Designing an antibody Fv against a molybdopterin synthase subunit

The target is the sulfur carrier subunit of molybdopterin synthase from Alphaproteobacteria. Its sequence, possibly one domain of the protein: MKIFYFSWVREKVGISNEDFSLPQHVTNIEQLAKFLQSKGGGYSDAFADLSVIKAAVNREHVKLDCAISENDEVAFFPPVTGG

The starting design: VH: EVQLQESGPSLVKPSQTLSLTCSVTGDSILYKFWSWIRKFPGNKLEYMGYILDEEVQYYHPSLKSRISITRDTSKNQYYLQLNSVTTEDTATYYCARPPLEYWGQGTSVTVSS VL: DIVLTQSPATLSVTPGDSVSLSCRASQSVSTNLHWYQQKSHESPRLLIKYASTLVSGIPSRFSGSGSGTDFTLSINSVETEDFGMYFCQQSSFLGDTFGGGTKLEIK

The predicted pose of the binder on its target:
């Protein structure tokens, strides 16, 4: 799995992307975000409040309960203003 | 059903700016990564870039100095601007969201004096 | 940038032949590799997504395999409507790239 971070999520995490081996117990976006939060440091700061985090799987916006797999590209980014 | 439709000029003079519109119907453009692709004479495809929003875009490195991708959420449209065109920019331009099967019909653009 | 190299550039066959088209990536793309068919004056048509997943509505004579850097599109018993251009594409938030294409033509 490859994970991408945009905007202030990227600034807090400190990297723009990473290769990630998906643990068997992590099966959706919410579980992934909580796993990343548990890494501490910038991850804990970036993922402190999931209500202000948006996600995409393979460039499609998804909800936190969206299933994920090892071959996915996942992005985390803040809410946008618009339409 | 999601549909994409390109529109814009079919002829542009060298050194001018090419401007194309993609109109999206059947879905909102919010929180999606909308792409521009072009096909050159000789059947070569080039990925030009995508837009998520005003803060997040990607541009192909070879185009980075002269490309801009923008959007208007109130019209459910996104746009390609390519500055300082040459005859090498003659191509069919597609708006798309690969690999999700959403491609426009394509619009042919010729750059010529 | 990830470079996708397709081979052969042209493949001449008789209907009923089985064929394989190659796509090689300059670095691993995992399974984020997709196959398109494009006929003259048409938009690209997605055949295979994520290396091996057949798209709904595509004939089962098409199949895909591979991961990492080496990928294959197979057509079992080519039909006359299958002639045209075939492209591989890798997808990423870091941008997509396309292969140079393989022309499948009648012998």
């Amino acid at each position: 799995m490859k994970i991408f971070y945009f905007s202030w999520v990227r600034e807090k995490v400190g990297i723009s992307n990473e290769d990630f081996s998906l643990p068997q117990h992590v099966t959706n976006i919410e579980q992934l975000a909580k796993f990343l939060q548990s890494k501490g440091g910038g991850y804990s700061d970036a993922f402190a409040d999931l209500s202000v985090i948006k996600a995409a799987v393979n460039r499609e916006h998804v909800k936190l309960d969206c299933a994920i797999s090892e071959n996915d590209e996942v992005a985390f980014f803040p809410p946008v203003t618009g339409g | 059903e999601v549909q994409l439709q390109e529109s814009g000029p079919s002829l542009v003079k060298p050194s001018q700016t090419l401007s194309l519109t993609c109109s999206v119907t059947g879905d909102s453009i919010l929180y999606k990564f909308w792409s521009w692709i072009r096909k050159f004479p000789g059947n070569k495809l080039e990925y030009m870039g995508y837009i998520l929003d005003e803060e997040v875009q990607y541009y192909h490195p070879s185009l980075k100095s002269r490309i801009s991708i923008t959007r208007d959420t109130s019209k459910n449209q996104y746009y390609l601007q390519l500055n300082s065109v040459t005859t090498e920019d003659t191509a069919t331009y597609y708006c798309a969201r690969p690999p999700l099967e959403y491609w426009g019909q394509g619009t042919s653009v010729t750059v010529s004096s | 940038d990830i470079v996708l190299t397709q081979s052969p550039a042209t493949l001449s066959v008789t209907p009923g032949d089985s064929v394989s088209l190659s796509c090689r990536a300059s670095q691993s793309v995992s399974t984020n590799l997709h196959w398109y068919q494009q006929k003259s004056h048409e938009s690209p048509r997605l055949l295979i997504k994520y290396a091996s997943t057949l798209v709904s509505g595509i004939p089962s004579r098409f199949s895909g395999s591979g991961s990492g850097t080496d990928f294959t599109l197979s057509i079992n018993s080519v039909e006359t409507e299958d002639f045209g251009m075939y492209f591989c594409q890798q997808s990423s938030f870091l941008g997509d790239t396309f292969g140079g294409g393989t022309k499948l033509e009648i012998k």

The site combines hydrophobic strand residues (Phe4, Phe6, Ala56, Ala75, Phe77) with charged Arg59 and Glu73 and the loop residues His61, Asn71 and Val80. Binder residues carry HC or LC for heavy or light chain; all others belong to the target. Numbering is sequential along each chain. Every structure and outcome here is computed, and none rests on binding measurements. Each trial is compared with the template, the best design so far.

Trial 1. What do LC p.Phe93Ile and LC p.Asp96Glu do to the starting design?

Prediction: The pair is computed to be unfavorable. LC Phe93 lies against target Phe4, Phe6, Arg59, Glu73 and Ala75, whereas isoleucine packs against only the first three. LC Glu96 preserves the salt bridge to Arg59. Reduced packing is a plausible cause, though the two mutations are not separated.

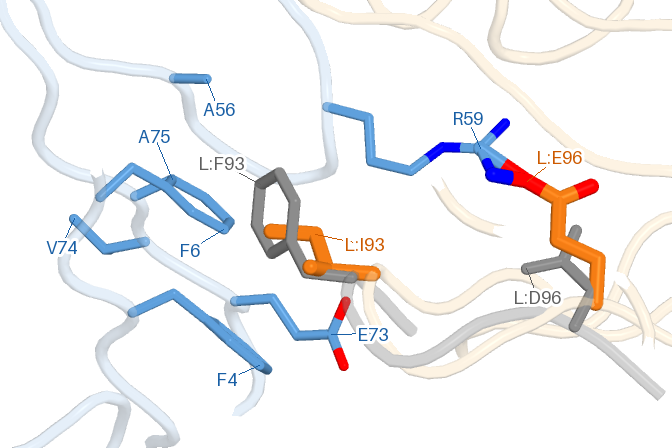
LC p.Phe93Ile and LC p.Asp96Glu near Phe4, Phe6, Arg59 and Glu73, with old side chains gray, new ones orange and target residues blue. Here and below, any dashes link polar atoms that lie close in one sampled model; the discussion ignores those that don't recur across predictions.

Trial 2. How do HC p.Pro98Asp and LC p.Asn32Arg fare?

Prediction: They come out ahead, and both enter the template. The old residues only graze the target. Now HC Asp98 in CDR-H3 forms a salt bridge with Arg59, while LC Arg32 in CDR-L1 forms one with Glu73 and hydrogen-bonds to the Asn71 backbone. Charge pairing probably explains the gain, with each mutation's share unknown.

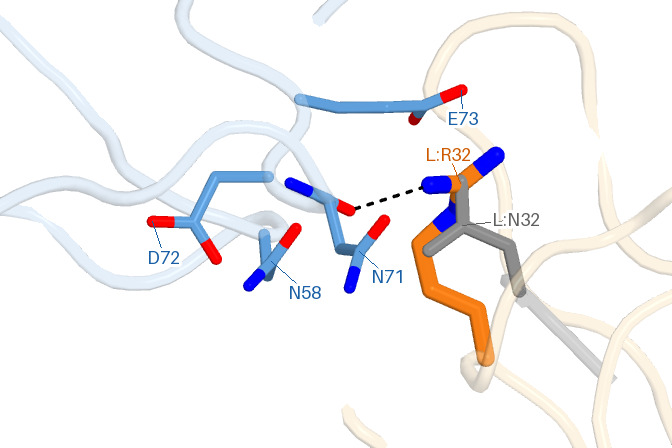
LC p.Asn32Arg with target Asn58, Asn71, Asp72 and Glu73.

Trial 3. What follows from LC p.Phe93Tyr with LC p.Asp96Gln?

Prediction: A much weaker binder is expected. The complex cannot be modelled reliably, so its contacts are unknown. Glutamine lacks the charge that paired LC Asp96 with Arg59, and tyrosine adds a hydroxyl at a largely hydrophobic patch; either could contribute.

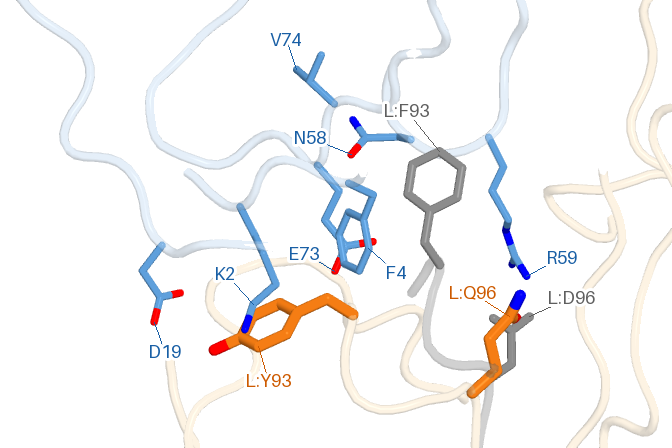
LC p.Phe93Tyr and LC p.Asp96Gln laid onto the template's pose, near target Phe4, Arg59 and Glu73.

Trial 4. What is the effect of LC p.Ser92Asp in CDR-L3?

Prediction: It falls behind the template. Serine hydrogen-bonds to Glu73. Aspartate instead makes a salt bridge to Lys2, touches Phe4 and forms a backbone hydrogen bond with Arg59, while LC Arg32 loses its bond to Asn71. The new contacts apparently do not repay the losses.

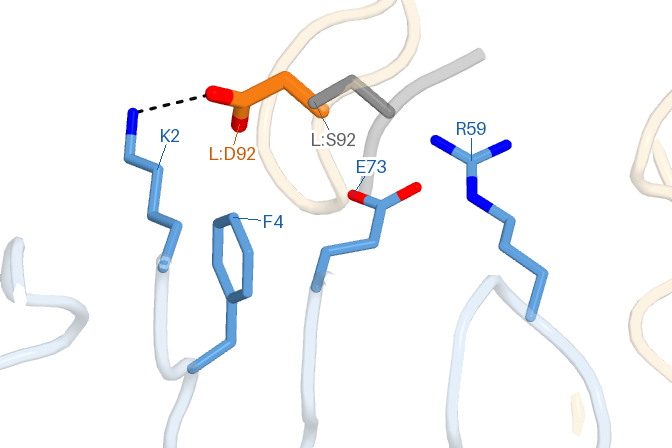
LC p.Ser92Asp with target Lys2, Phe4, Arg59 and Glu73.

Trial 5. How does HC p.Asp53Ser in CDR-H2 compare?

Prediction: This mutation is computed to be favorable and is carried forward. Both side chains rest against Val80, which neighboring HC Leu52 now reaches too. A small neutral residue may suit this hydrophobic spot better than a carboxylate, which is costly to remove from water.

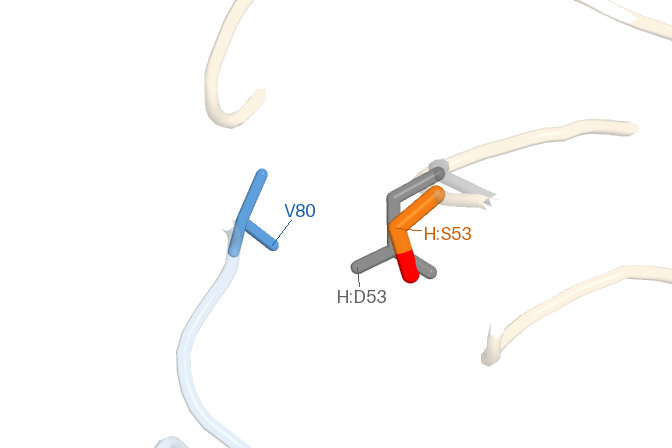
HC p.Asp53Ser beside target Val80.

Trial 6. What happens with LC p.Tyr50Leu and LC p.Phe93Glu?

Prediction: The variant comes out far behind. LC position 50, in CDR-L2, only brushes Asn58 either way. LC Glu93 gains a salt bridge to Arg59 but gives up Phe6 and Ala75 and puts a negative charge near Glu73. Lost hydrophobic packing and repulsion are likely contributors.

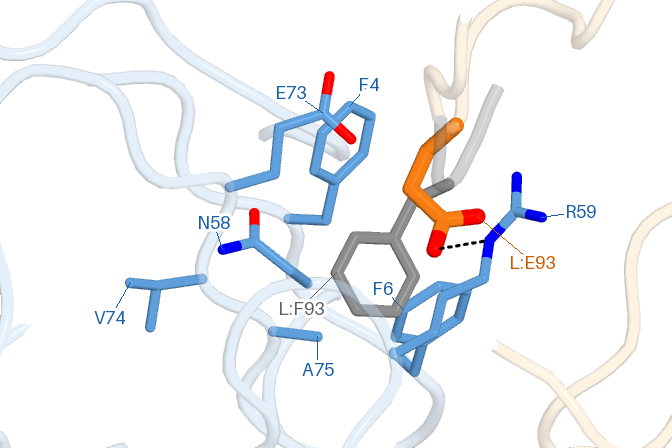
LC p.Phe93Glu among target Phe4, Phe6, Arg59, Glu73 and Ala75.

Trial 7. Where do LC p.Arg32Lys and LC p.Ser91Trp leave the design?

Prediction: It is expected to be a weaker binder. Lysine keeps the Asn71 hydrogen bond and Glu73 salt bridge but lacks arginine's packing against Glu73. Tryptophan, like the serine before it, scarcely meets Arg59 or Glu73. Losing the flat guanidinium group or adding unused bulk could be responsible.

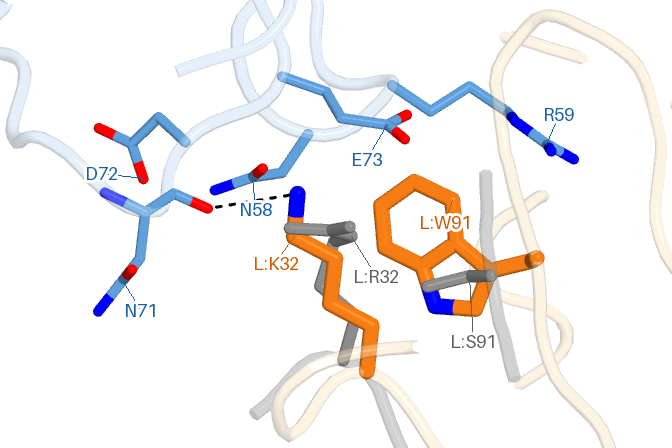
LC p.Arg32Lys and LC p.Ser91Trp with target Arg59, Asn71 and Glu73.

Trial 8. What does HC p.Tyr50Leu do in CDR-H2?

Prediction: It comes out about level, so the template stays. Leucine lies against Arg59 as tyrosine does, suggesting that the ring is dispensable. Elsewhere, LC Arg32 loses its Glu73 salt bridge and LC Tyr50 gains a hydrogen bond to the Asn58 backbone, changes that may offset each other.

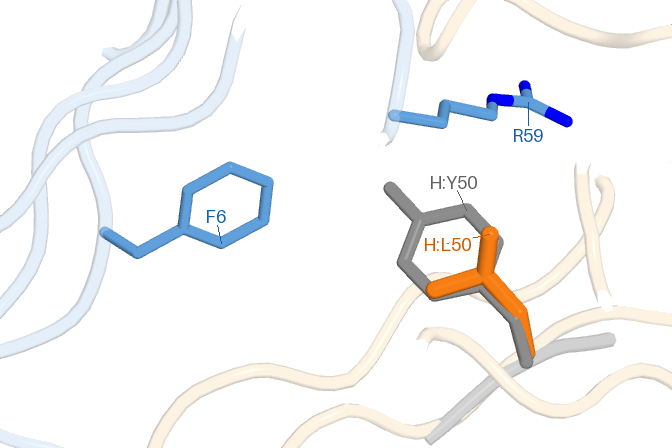
HC p.Tyr50Leu with target Phe6 and Arg59.

Trial 9. How does LC p.Ser92Asp fare now that the template carries HC Ser53?

Prediction: Again it is computed to be unfavorable. Aspartate pairs with Lys2 and retains the backbone bond to Arg59, but the hydrogen bond to Glu73 gives way to two acids close together. LC Phe93 also loses Phe6. Both tests suggest that a neutral hydrogen-bond donor fits better here.

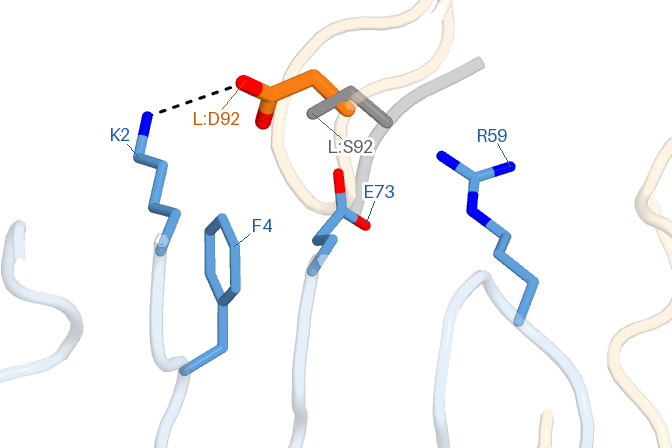
LC p.Ser92Asp near target Lys2, Phe4, Arg59 and Glu73.

Trial 10. What comes of HC p.Leu52Gln with HC p.Pro99Glu?

Prediction: Together they are computed to be strongly unfavorable. Leucine covers Phe77 and Val80; glutamine keeps Phe77 and hydrogen-bonds to His61 but leaves Val80, as does HC Ser53. HC position 99 stays marginal, yet adjacent HC Asp98 loses its Arg59 salt bridge. Either disruption could account for the drop.

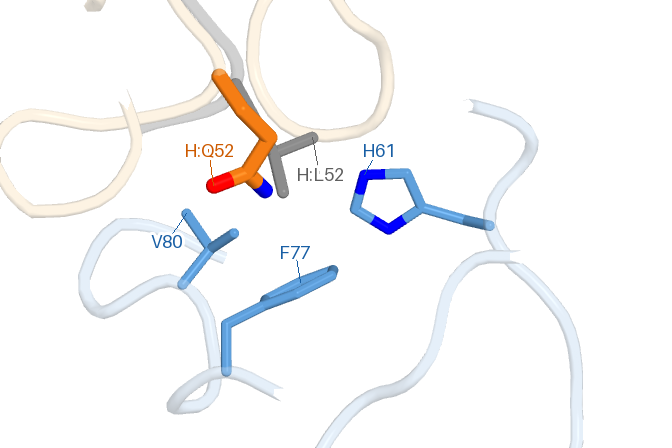
HC p.Leu52Gln with target His61, Phe77 and Val80.

Trial 11. What is the result of HC p.Tyr31Leu and HC p.Gln57Ile?

Prediction: A stronger binder is expected, and both mutations join the template. In CDR-H1, leucine keeps tyrosine's packing against His61 and Val80 without its hydrogen bond to the Val80 backbone. HC position 57 hardly reaches Phe6 before or after. These contacts do not explain the gain.

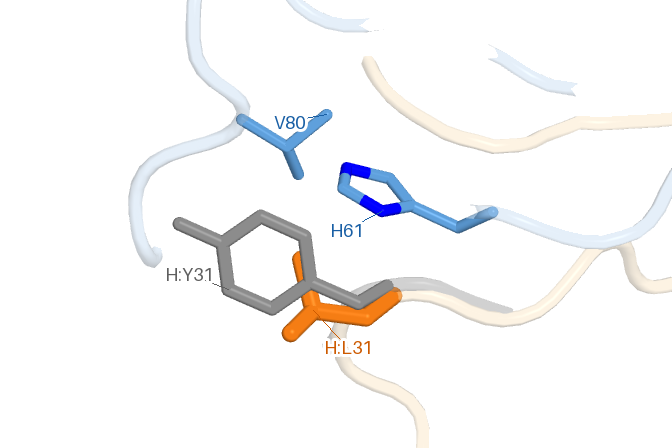
HC p.Tyr31Leu beside target His61 and Val80.

Trial 12. How does LC p.Phe93Leu perform alone?

Prediction: Leucine comes out behind. It retains Phe4, Arg59 and the backbone hydrogen bond to Glu73, but no longer packs against Phe6, Ala56, Glu73 or Ala75. The LC Arg32 salt bridge also disappears. This isolated mutation suggests that the ring's size and shape matter beyond hydrophobicity.

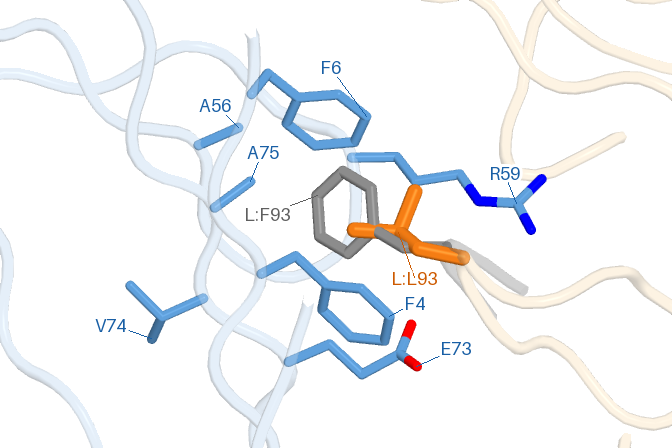
LC p.Phe93Leu among target Phe4, Phe6, Ala56, Arg59, Glu73 and Ala75.

Trial 13. What about HC p.Ile57Ser with LC p.Phe93Ala?

Prediction: This design is expected to bind much more weakly. HC position 57 remains at the fringe of Phe6, while LC Ala93 touches only Lys2. HC Leu31 loses His61 and Val80, and LC Ser92 loses its Glu73 bond. Removing the ring may let the whole binder shift.

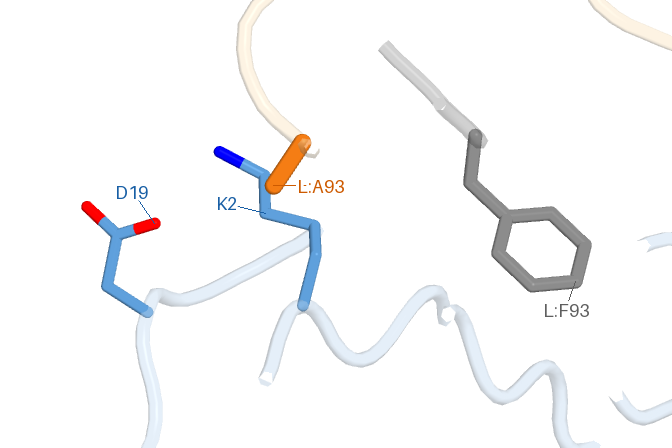
LC p.Phe93Ala near target Lys2 and Asp19, with the template laid onto the new pose.

Trial 14. How do LC p.Ser91Pro and LC p.Phe93Asp compare with the template?

Prediction: They land far behind. LC position 91 stays peripheral, and LC Asp93 holds no lasting contact with the patch the ring covered. LC Arg32 loses its pairing with Glu73. A short acid probably suits this surface poorly, and proline may also distort CDR-L3.

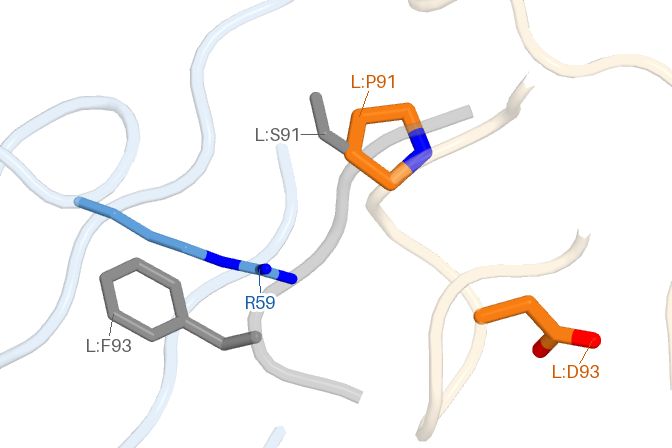
LC p.Ser91Pro and LC p.Phe93Asp near target Arg59, with the template laid onto the new pose.

Trial 15. What do LC p.Ser30Asn and LC p.Ser92Ala bring?

Prediction: The computed effect is strongly unfavorable. In CDR-L1, asparagine still touches Asn71 but lacks serine's hydrogen bond. LC Ala92 loses the bonds to Arg59 and Glu73, and HC Leu31 parts from His61 and Val80. One or both serines may help hold the binder in position.

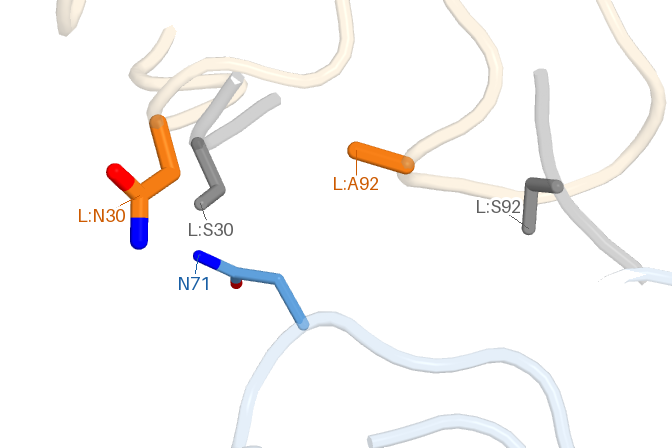
LC p.Ser30Asn and LC p.Ser92Ala near target Asn71, with the template laid onto the new pose.

The best design overall is that of trial 11, far ahead of the start in the prediction and with a confidently modelled interface. It carries HC p.Tyr31Leu, HC p.Asp53Ser, HC p.Gln57Ile, HC p.Pro98Asp and LC p.Asn32Arg.

Its sequence: VH: EVQLQESGPSLVKPSQTLSLTCSVTGDSILLKFWSWIRKFPGNKLEYMGYILSEEVIYYHPSLKSRISITRDTSKNQYYLQLNSVTTEDTATYYCARDPLEYWGQGTSVTVSS VL: DIVLTQSPATLSVTPGDSVSLSCRASQSVSTRLHWYQQKSHESPRLLIKYASTLVSGIPSRFSGSGSGTDFTLSINSVETEDFGMYFCQQSSFLGDTFGGGTKLEIK

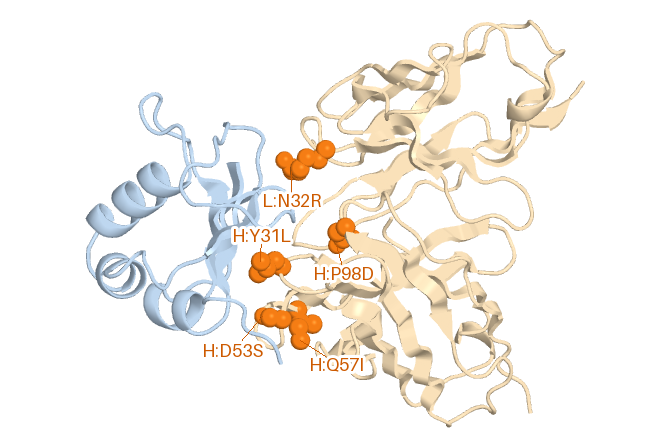
The final complex, with the target pale blue, the binder pale orange and side chains that differ from the start as orange spheres.

The predictions favor phenylalanine at LC 93, spanning target Phe4, Phe6, Ala56 and Ala75. Every variant replacing it falls behind, although only leucine is tested alone. Around it they favor complementary charges, with HC Asp98 and LC Asp96 at Arg59 and LC Arg32 at Glu73, plus small hydroxyl side chains, with LC Ser30 at Asn71 and LC Ser92 at Glu73.

Over His61, Phe77 and Val80, the favored design places hydrophobic HC Leu31 and HC Leu52 beside neutral HC Ser53, while HC 50 accepts tyrosine or leucine against Arg59. The predictions argue against shrinking LC Phe93, placing acids near Glu73, or trading established hydrophobic packing for a new polar contact.